# Nanobody variants against nuclear transport factor 2

The target is nuclear transport factor 2: MGDKPIWEQIGSSFVQHYYQLFDTDRTQLGAIYIDASCLTWEGQQFQGKAAIVEKLSSLPFQKIQHSITAQDHQPTPDSCILSMVVGQLKADEDPIMGFHQMFLLKNINDAWVCTNDMFRLALHNFG

The starting nanobody, numbered sequentially along its chain: QVQLVESGGGVVQPGRSLRLSCAASGFTFTDGIMGWYRQAPGKQRELVASISSSSFDTNYADSVKGRFTISRDNSKNTMYLQMNSLKPEDTAVYYCAKLGYVRGILRQYWGQGTQVTVSS

All structures and binding effects described here are computed predictions, not measurements.

## Round 1: S50H/F56M

In the binder's CDR2, S50 hydrogen-bonds to target Q9 and F56 rests against target M1. With S50H/F56M, binding is expected to stay about level with the starting design, which remains our template.

H50 keeps the Q9 bond and reaches target I6 and the K4 backbone, while M56 adds a main-chain bond to target G2. These extra contacts bring no evident benefit.

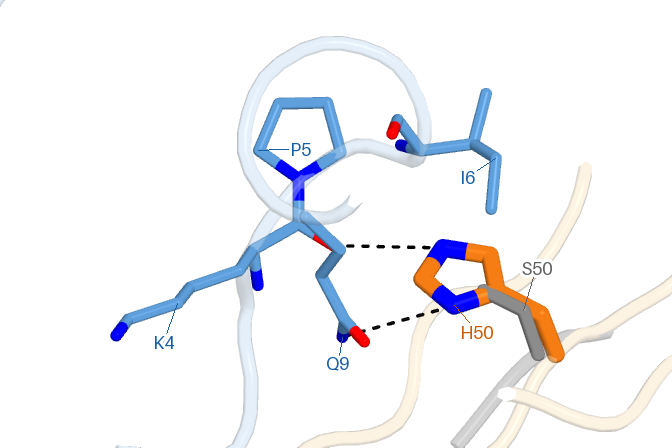
S50H beside target K4, P5, I6 and Q9, with the old side chain gray, the new one orange and target residues blue. In every panel, a dashed line is a polar contact in that particular model; the text counts only contacts that most of the models share.

## Round 2: S50L/G104S

The Q9-bonding serine is replaced along with CDR3's G104, which grazes target H17, A31 and I32. In the prediction, S50L/G104S looks neither better nor worse than the template and is set aside.

L50 trades the hydrogen bond for contact with target I6, suggesting that the bond is replaceable. S104 only brushes the target.

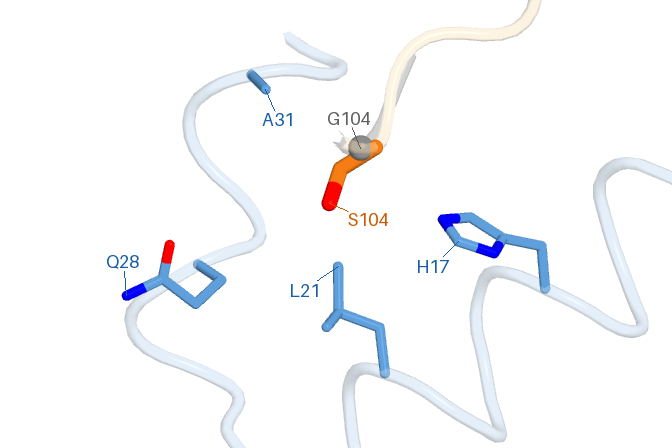
G104S with target H17, L21, Q28 and A31.

## Round 3: G104N

The same loosely engaged glycine now changes alone. The bottom line on G104N is greatly improved predicted binding, and it becomes the template.

N104 hydrogen-bonds to target H17 and lies against both H17 and L21. Asparagine probably offers the reach and polarity to engage this helical surface, which glycine leaves largely unused.

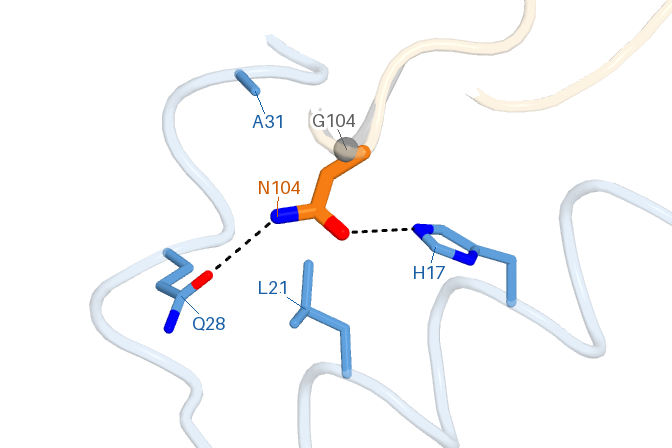
G104N with target H17, L21, Q28 and A31.

## Round 4: N104L

Leucine replaces the asparagine that contacts target H17 and L21. It seems from the model that N104L is strongly unfavorable to binding, so N104 stays.

L104 meets target L21, Q28 and A31 but lets go of H17. The two side chains are similar in size, so the polar amide and its engagement of H17 likely matter more than bulk.

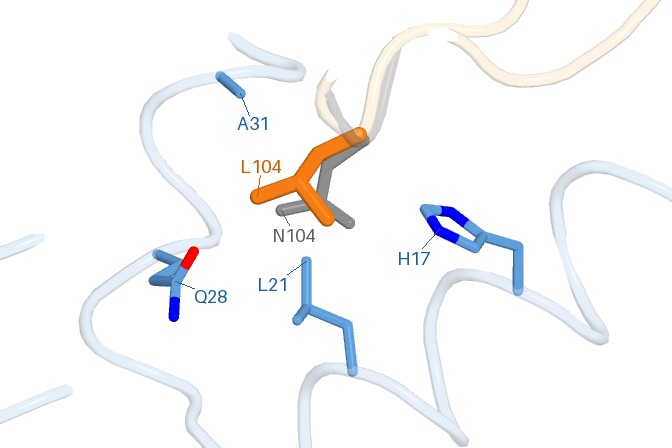
N104L with target H17, L21, Q28 and A31.

## Round 5: F56T/R103D

Binder F56 now only skims target M1, and CDR3's R103 skims target A31. With F56T/R103D, binding is expected to increase, and both replacements enter the template.

T56 makes a main-chain hydrogen bond with target G2, while D103 remains peripheral. The new bond may help, as may the charge reversal, but their contributions cannot be separated.

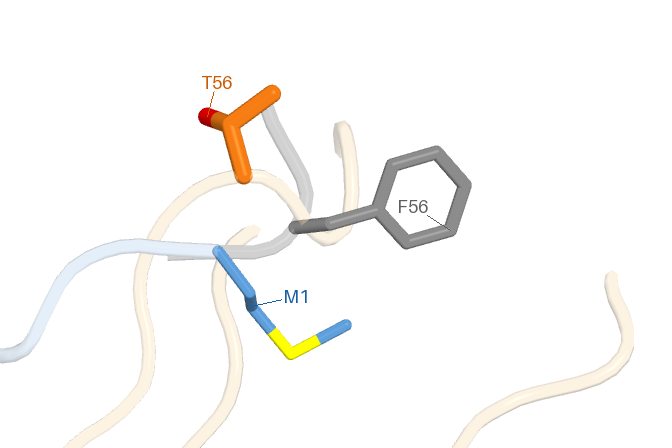
F56T with target M1.

## Round 6: Y101V/Q108W

In CDR3, Y101 hydrogen-bonds to target S13 and the F14 backbone and leans on H17. Binder Q108 lies against target D110, bonded backbone to backbone. Y101V/Q108W looks like a better binder in the prediction and is carried forward.

V101 retains only the H17 contact. W108 keeps the backbone bond and spreads across target I6, I10 and W112. Binder L106 shifts its packing from target W112 to S13 and F14, and binder R107 bonds to the target N109 backbone. Covering nonpolar surface with an indole plausibly outweighs the lost tyrosine bonds, though either replacement could contribute.

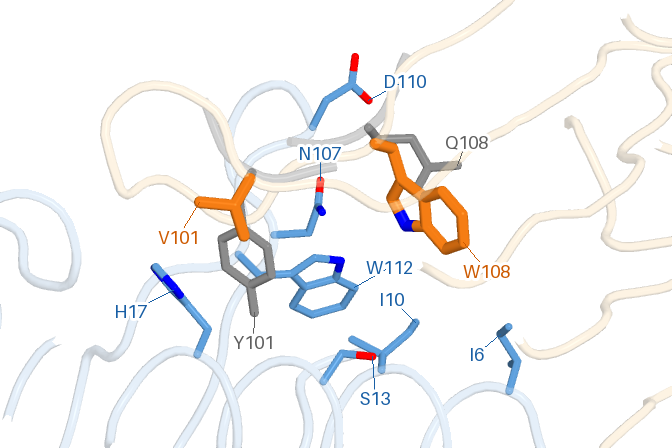
Q108W and Y101V with target I6, I10, S13, H17, N107, D110 and W112.

## Round 7: N104S/L106G

Binder N104 touches target L21 and now bonds to H17 through its own backbone. Binder L106 covers target S13 and F14 and pairs with the W112 main chain. The bottom line on N104S/L106G is much poorer predicted binding, and the template stands.

The variant cannot be placed reliably on the target, so its contacts are unknown. Shortening both side chains probably removes packing, and glycine may also loosen CDR3.

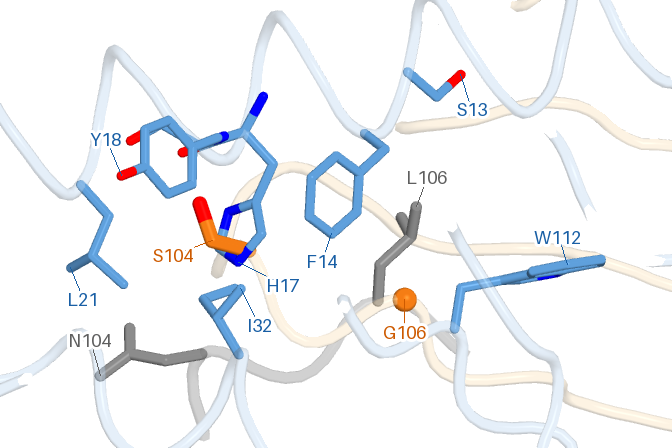
L106G and N104S, laid onto the template's pose, with target S13, F14, H17, Y18, L21, I32 and W112.

## Round 8: I51Q/S52E

CDR2 residues I51 and S52 both make only glancing contact with target Q9. The model suggests that I51Q/S52E is favorable to binding, and the pair joins the template.

Q51 stays marginal, whereas E52 lies along target K4 and Q9, forms a salt bridge with K4 and hydrogen-bonds to S12. A carboxylate reaching the lysine is the likelier explanation, although E52 is not tested alone.

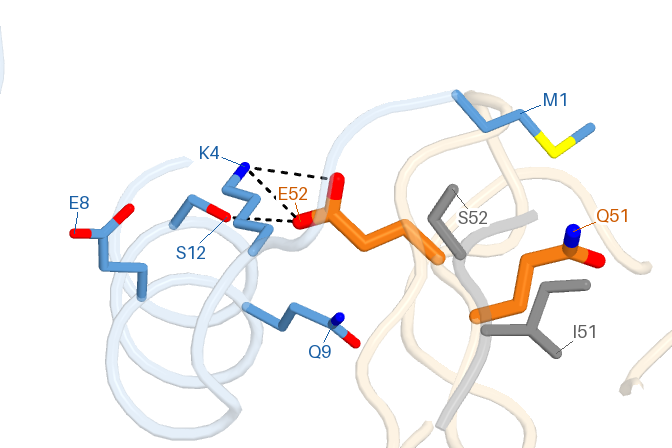
S52E and I51Q with target M1, K4, E8, Q9 and S12.

## Round 9: Q51N/T58R

Binder Q51 grazes target Q9, while T58, also in CDR2, makes main-chain bonds with target G2 and K4. With Q51N/T58R, binding is expected to decrease, so neither replacement is kept.

N51 is still marginal, and R58 holds the K4 bond but loses the one to G2. Beta-branched threonine may better support the extended backbone that pairs with the target's N-terminal segment.

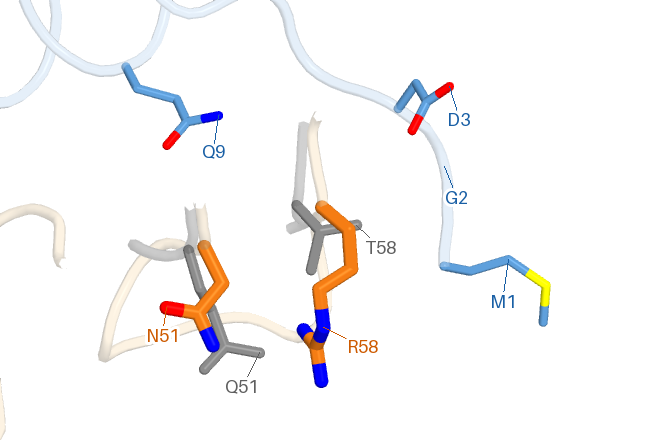
T58R and Q51N with target M1, G2, D3 and Q9.

## Round 10: I105M

CDR3's I105 sits just within reach of target H17, A31 and A111. As modelled, I105M looks like neither a better nor a worse binder, and isoleucine stays.

M105 remains loosely engaged, which may explain the indifference. Added contacts from binder T58 to target M1 and G2 make no apparent difference.

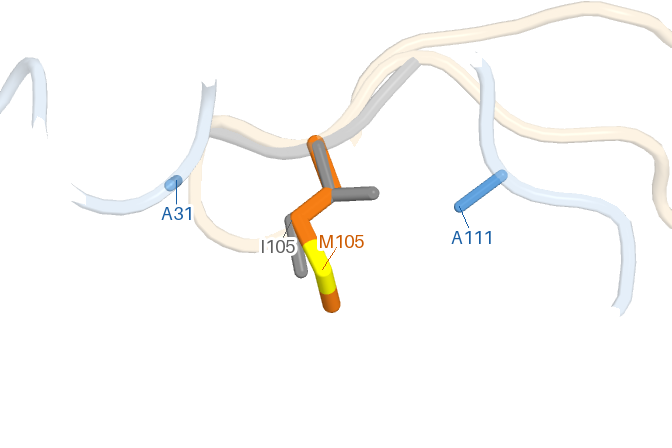
I105M with target A31 and A111.

## Round 11: S53M

S53 in CDR2 has no consistent contact with the target. The bottom line on S53M is improved predicted binding, and the template takes it up.

M53 finds no steady partner either, and binder E52 loses its bond to target S12. The contacts do not explain this gain.

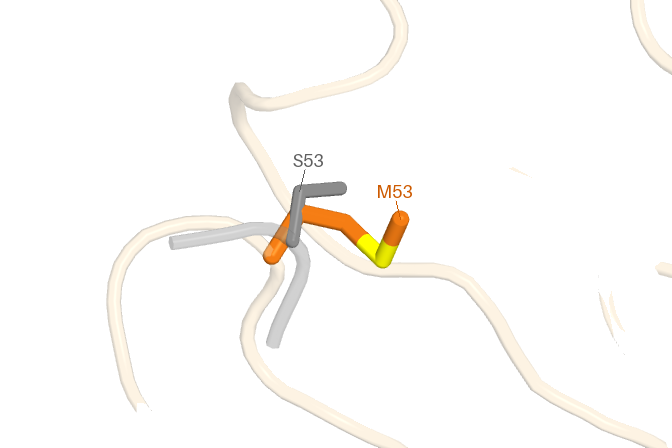
S53M, with no target residue close enough to be drawn.

## Round 12: S50E/D57T

Binder S50 bonds to target Q9, and CDR2's D57 forms a salt bridge with target K4. Placed in the template, S50E/D57T seems strongly unfavorable to predicted binding and is dropped.

E50 keeps the Q9 bond and touches target I6, but T57 meets K4 without a charge to pair with it. Binder L47 loses target I6, and binder T58 loses its main-chain bond to K4. Both the missing salt bridge and the disturbed neighbors may contribute.

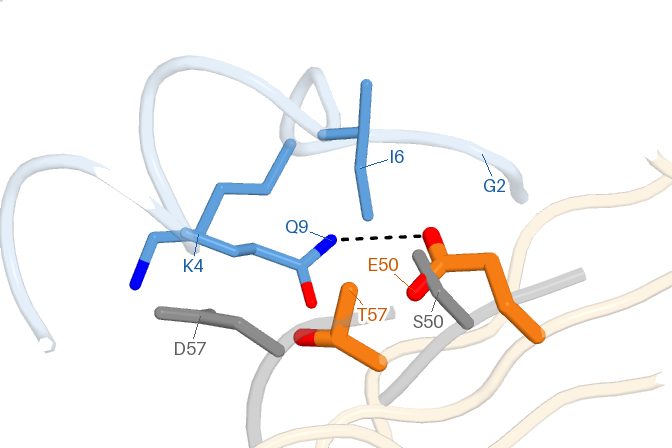
D57T and S50E with target G2, K4, I6 and Q9.

## Round 13: E52W/W108Q

Binder E52 pairs with the charge of target K4, while binder W108 covers target I6, I10 and D110. E52W/W108Q looks like a far worse binder in the prediction, leaving the template unchanged.

W52 touches target Q9 and S13 but forfeits the salt bridge. Q108 holds target D110 yet no longer covers I6 and I10, and binder I33 also loses I10. Two useful anchors probably weaken at once.

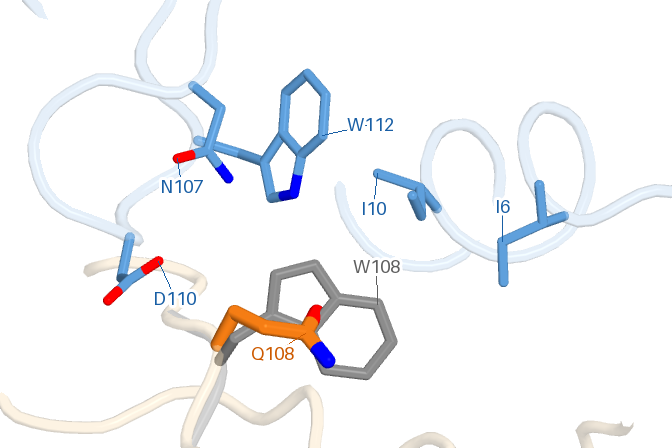
W108Q with target I6, I10, N107, D110 and W112.

## Round 14: G32N/S50Q

CDR1's G32 lightly brushes target S13, and binder S50 has its bond to target Q9. For G32N/S50Q, the bottom line is much poorer computed binding, so the template stays.

Neither new side chain engages firmly. Binder L47 loses target I6, and binder E52 no longer nestles against target K4 and Q9. Since histidine and leucine are tolerated at position 50 in the starting design, disrupted neighboring contacts are a likelier cause than size alone.

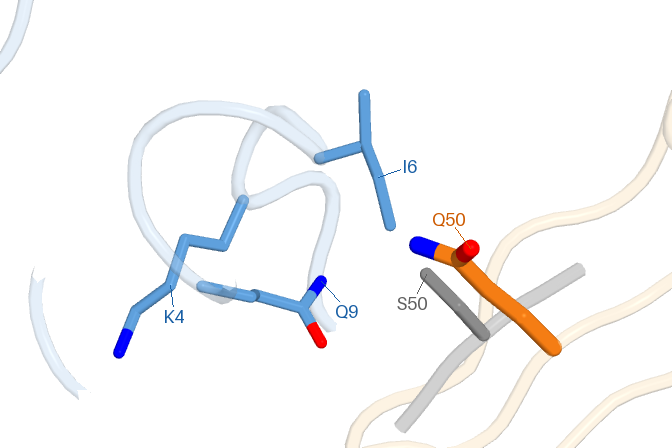
S50Q with target K4, I6 and Q9.

## Round 15: I105W

Tryptophan replaces binder I105, at the fringe of target H17, A31 and A111. It seems that I105W is inconsequential for predicted binding, and it is not retained.

W105 does settle against target A31 and A111. Taken with the methionine result, this suggests a tolerant edge position where more contact adds little.

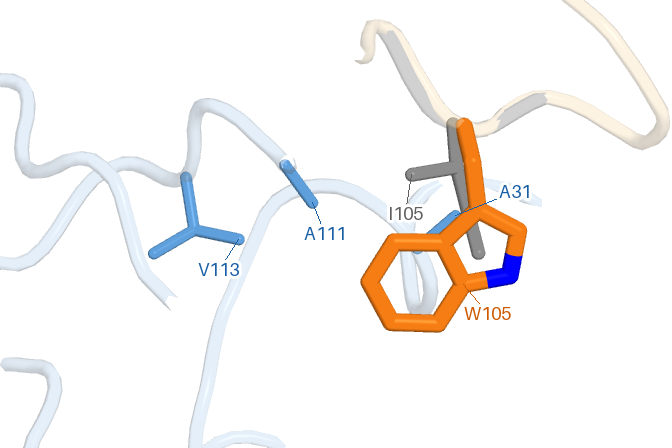
I105W with target A31, A111 and V113.

## Round 16: I33Y/S50T

CDR1's I33 rests on target Q9 and I10, and binder S50 bonds to that same Q9. With I33Y/S50T, binding is expected to fall sharply, and the template is kept.

T50 preserves the bond. Y33 hydrogen-bonds to target K4 but leaves I10, while binder E52 loses its K4 salt bridge and binder L47 loses target I6. The larger tyrosine may intrude on the arrangement around K4, though T50 could share responsibility.

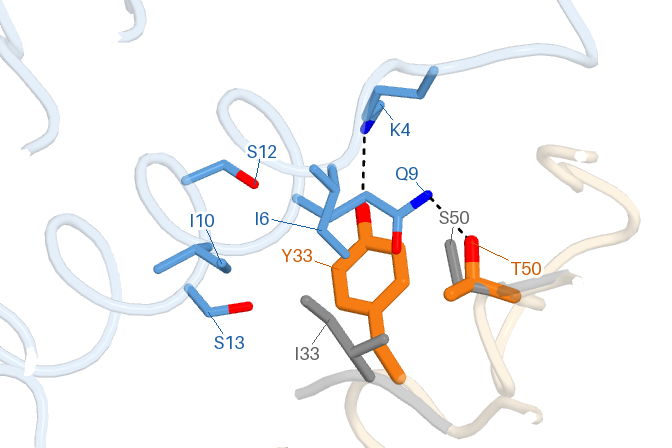
I33Y and S50T with target K4, I6, Q9, I10, S12 and S13.

## The final design and what the target favors

The best design is the template from round 11, carrying I51Q/S52E/S53M/F56T/Y101V/R103D/G104N/Q108W. It is predicted to bind far better than the start, with a confidently modelled interface.

Its sequence: QVQLVESGGGVVQPGRSLRLSCAASGFTFTDGIMGWYRQAPGKQRELVASQEMSSTDTNYADSVKGRFTISRDNSKNTMYLQMNSLKPEDTAVYYCAKLGVVDNILRWYWGQGTQVTVSS

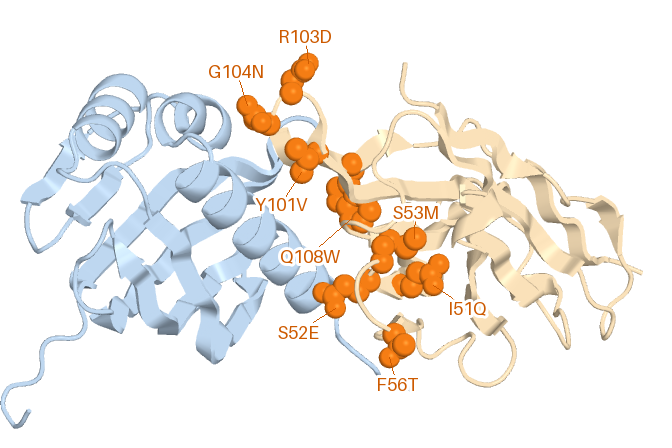
The final complex, with the target pale blue, the binder pale orange and side chains that differ from the start as orange spheres.

The predictions favor nonpolar cover for target I6 and I10, supplied by binder I33, L47, L99 and a large aromatic at 108. Elsewhere in CDR3, they favor asparagine at 104, beside target H17 and L21, and leucine at 106, against target S13 and F14. Main-chain bonds from binder 106 and 108 fasten this loop to target W112 and D110.

At the target's N-terminus, the preferred arrangement has acidic binder residues at 52 and 57 paired with target K4, binder K65 paired with target D3, and binder T58 bonded along the target backbone. Serine suffices at binder position 50, position 105 tolerates several hydrophobic side chains, and M53 is favored for no visible reason.

The predictions argue against leucine at binder 104, trimming 104 and 106 together, and combinations that cost a salt bridge to target K4 or pull binder L47 off target I6. Most of that evidence comes from paired replacements, so it supports preserving these groups of contacts more firmly than any single residue.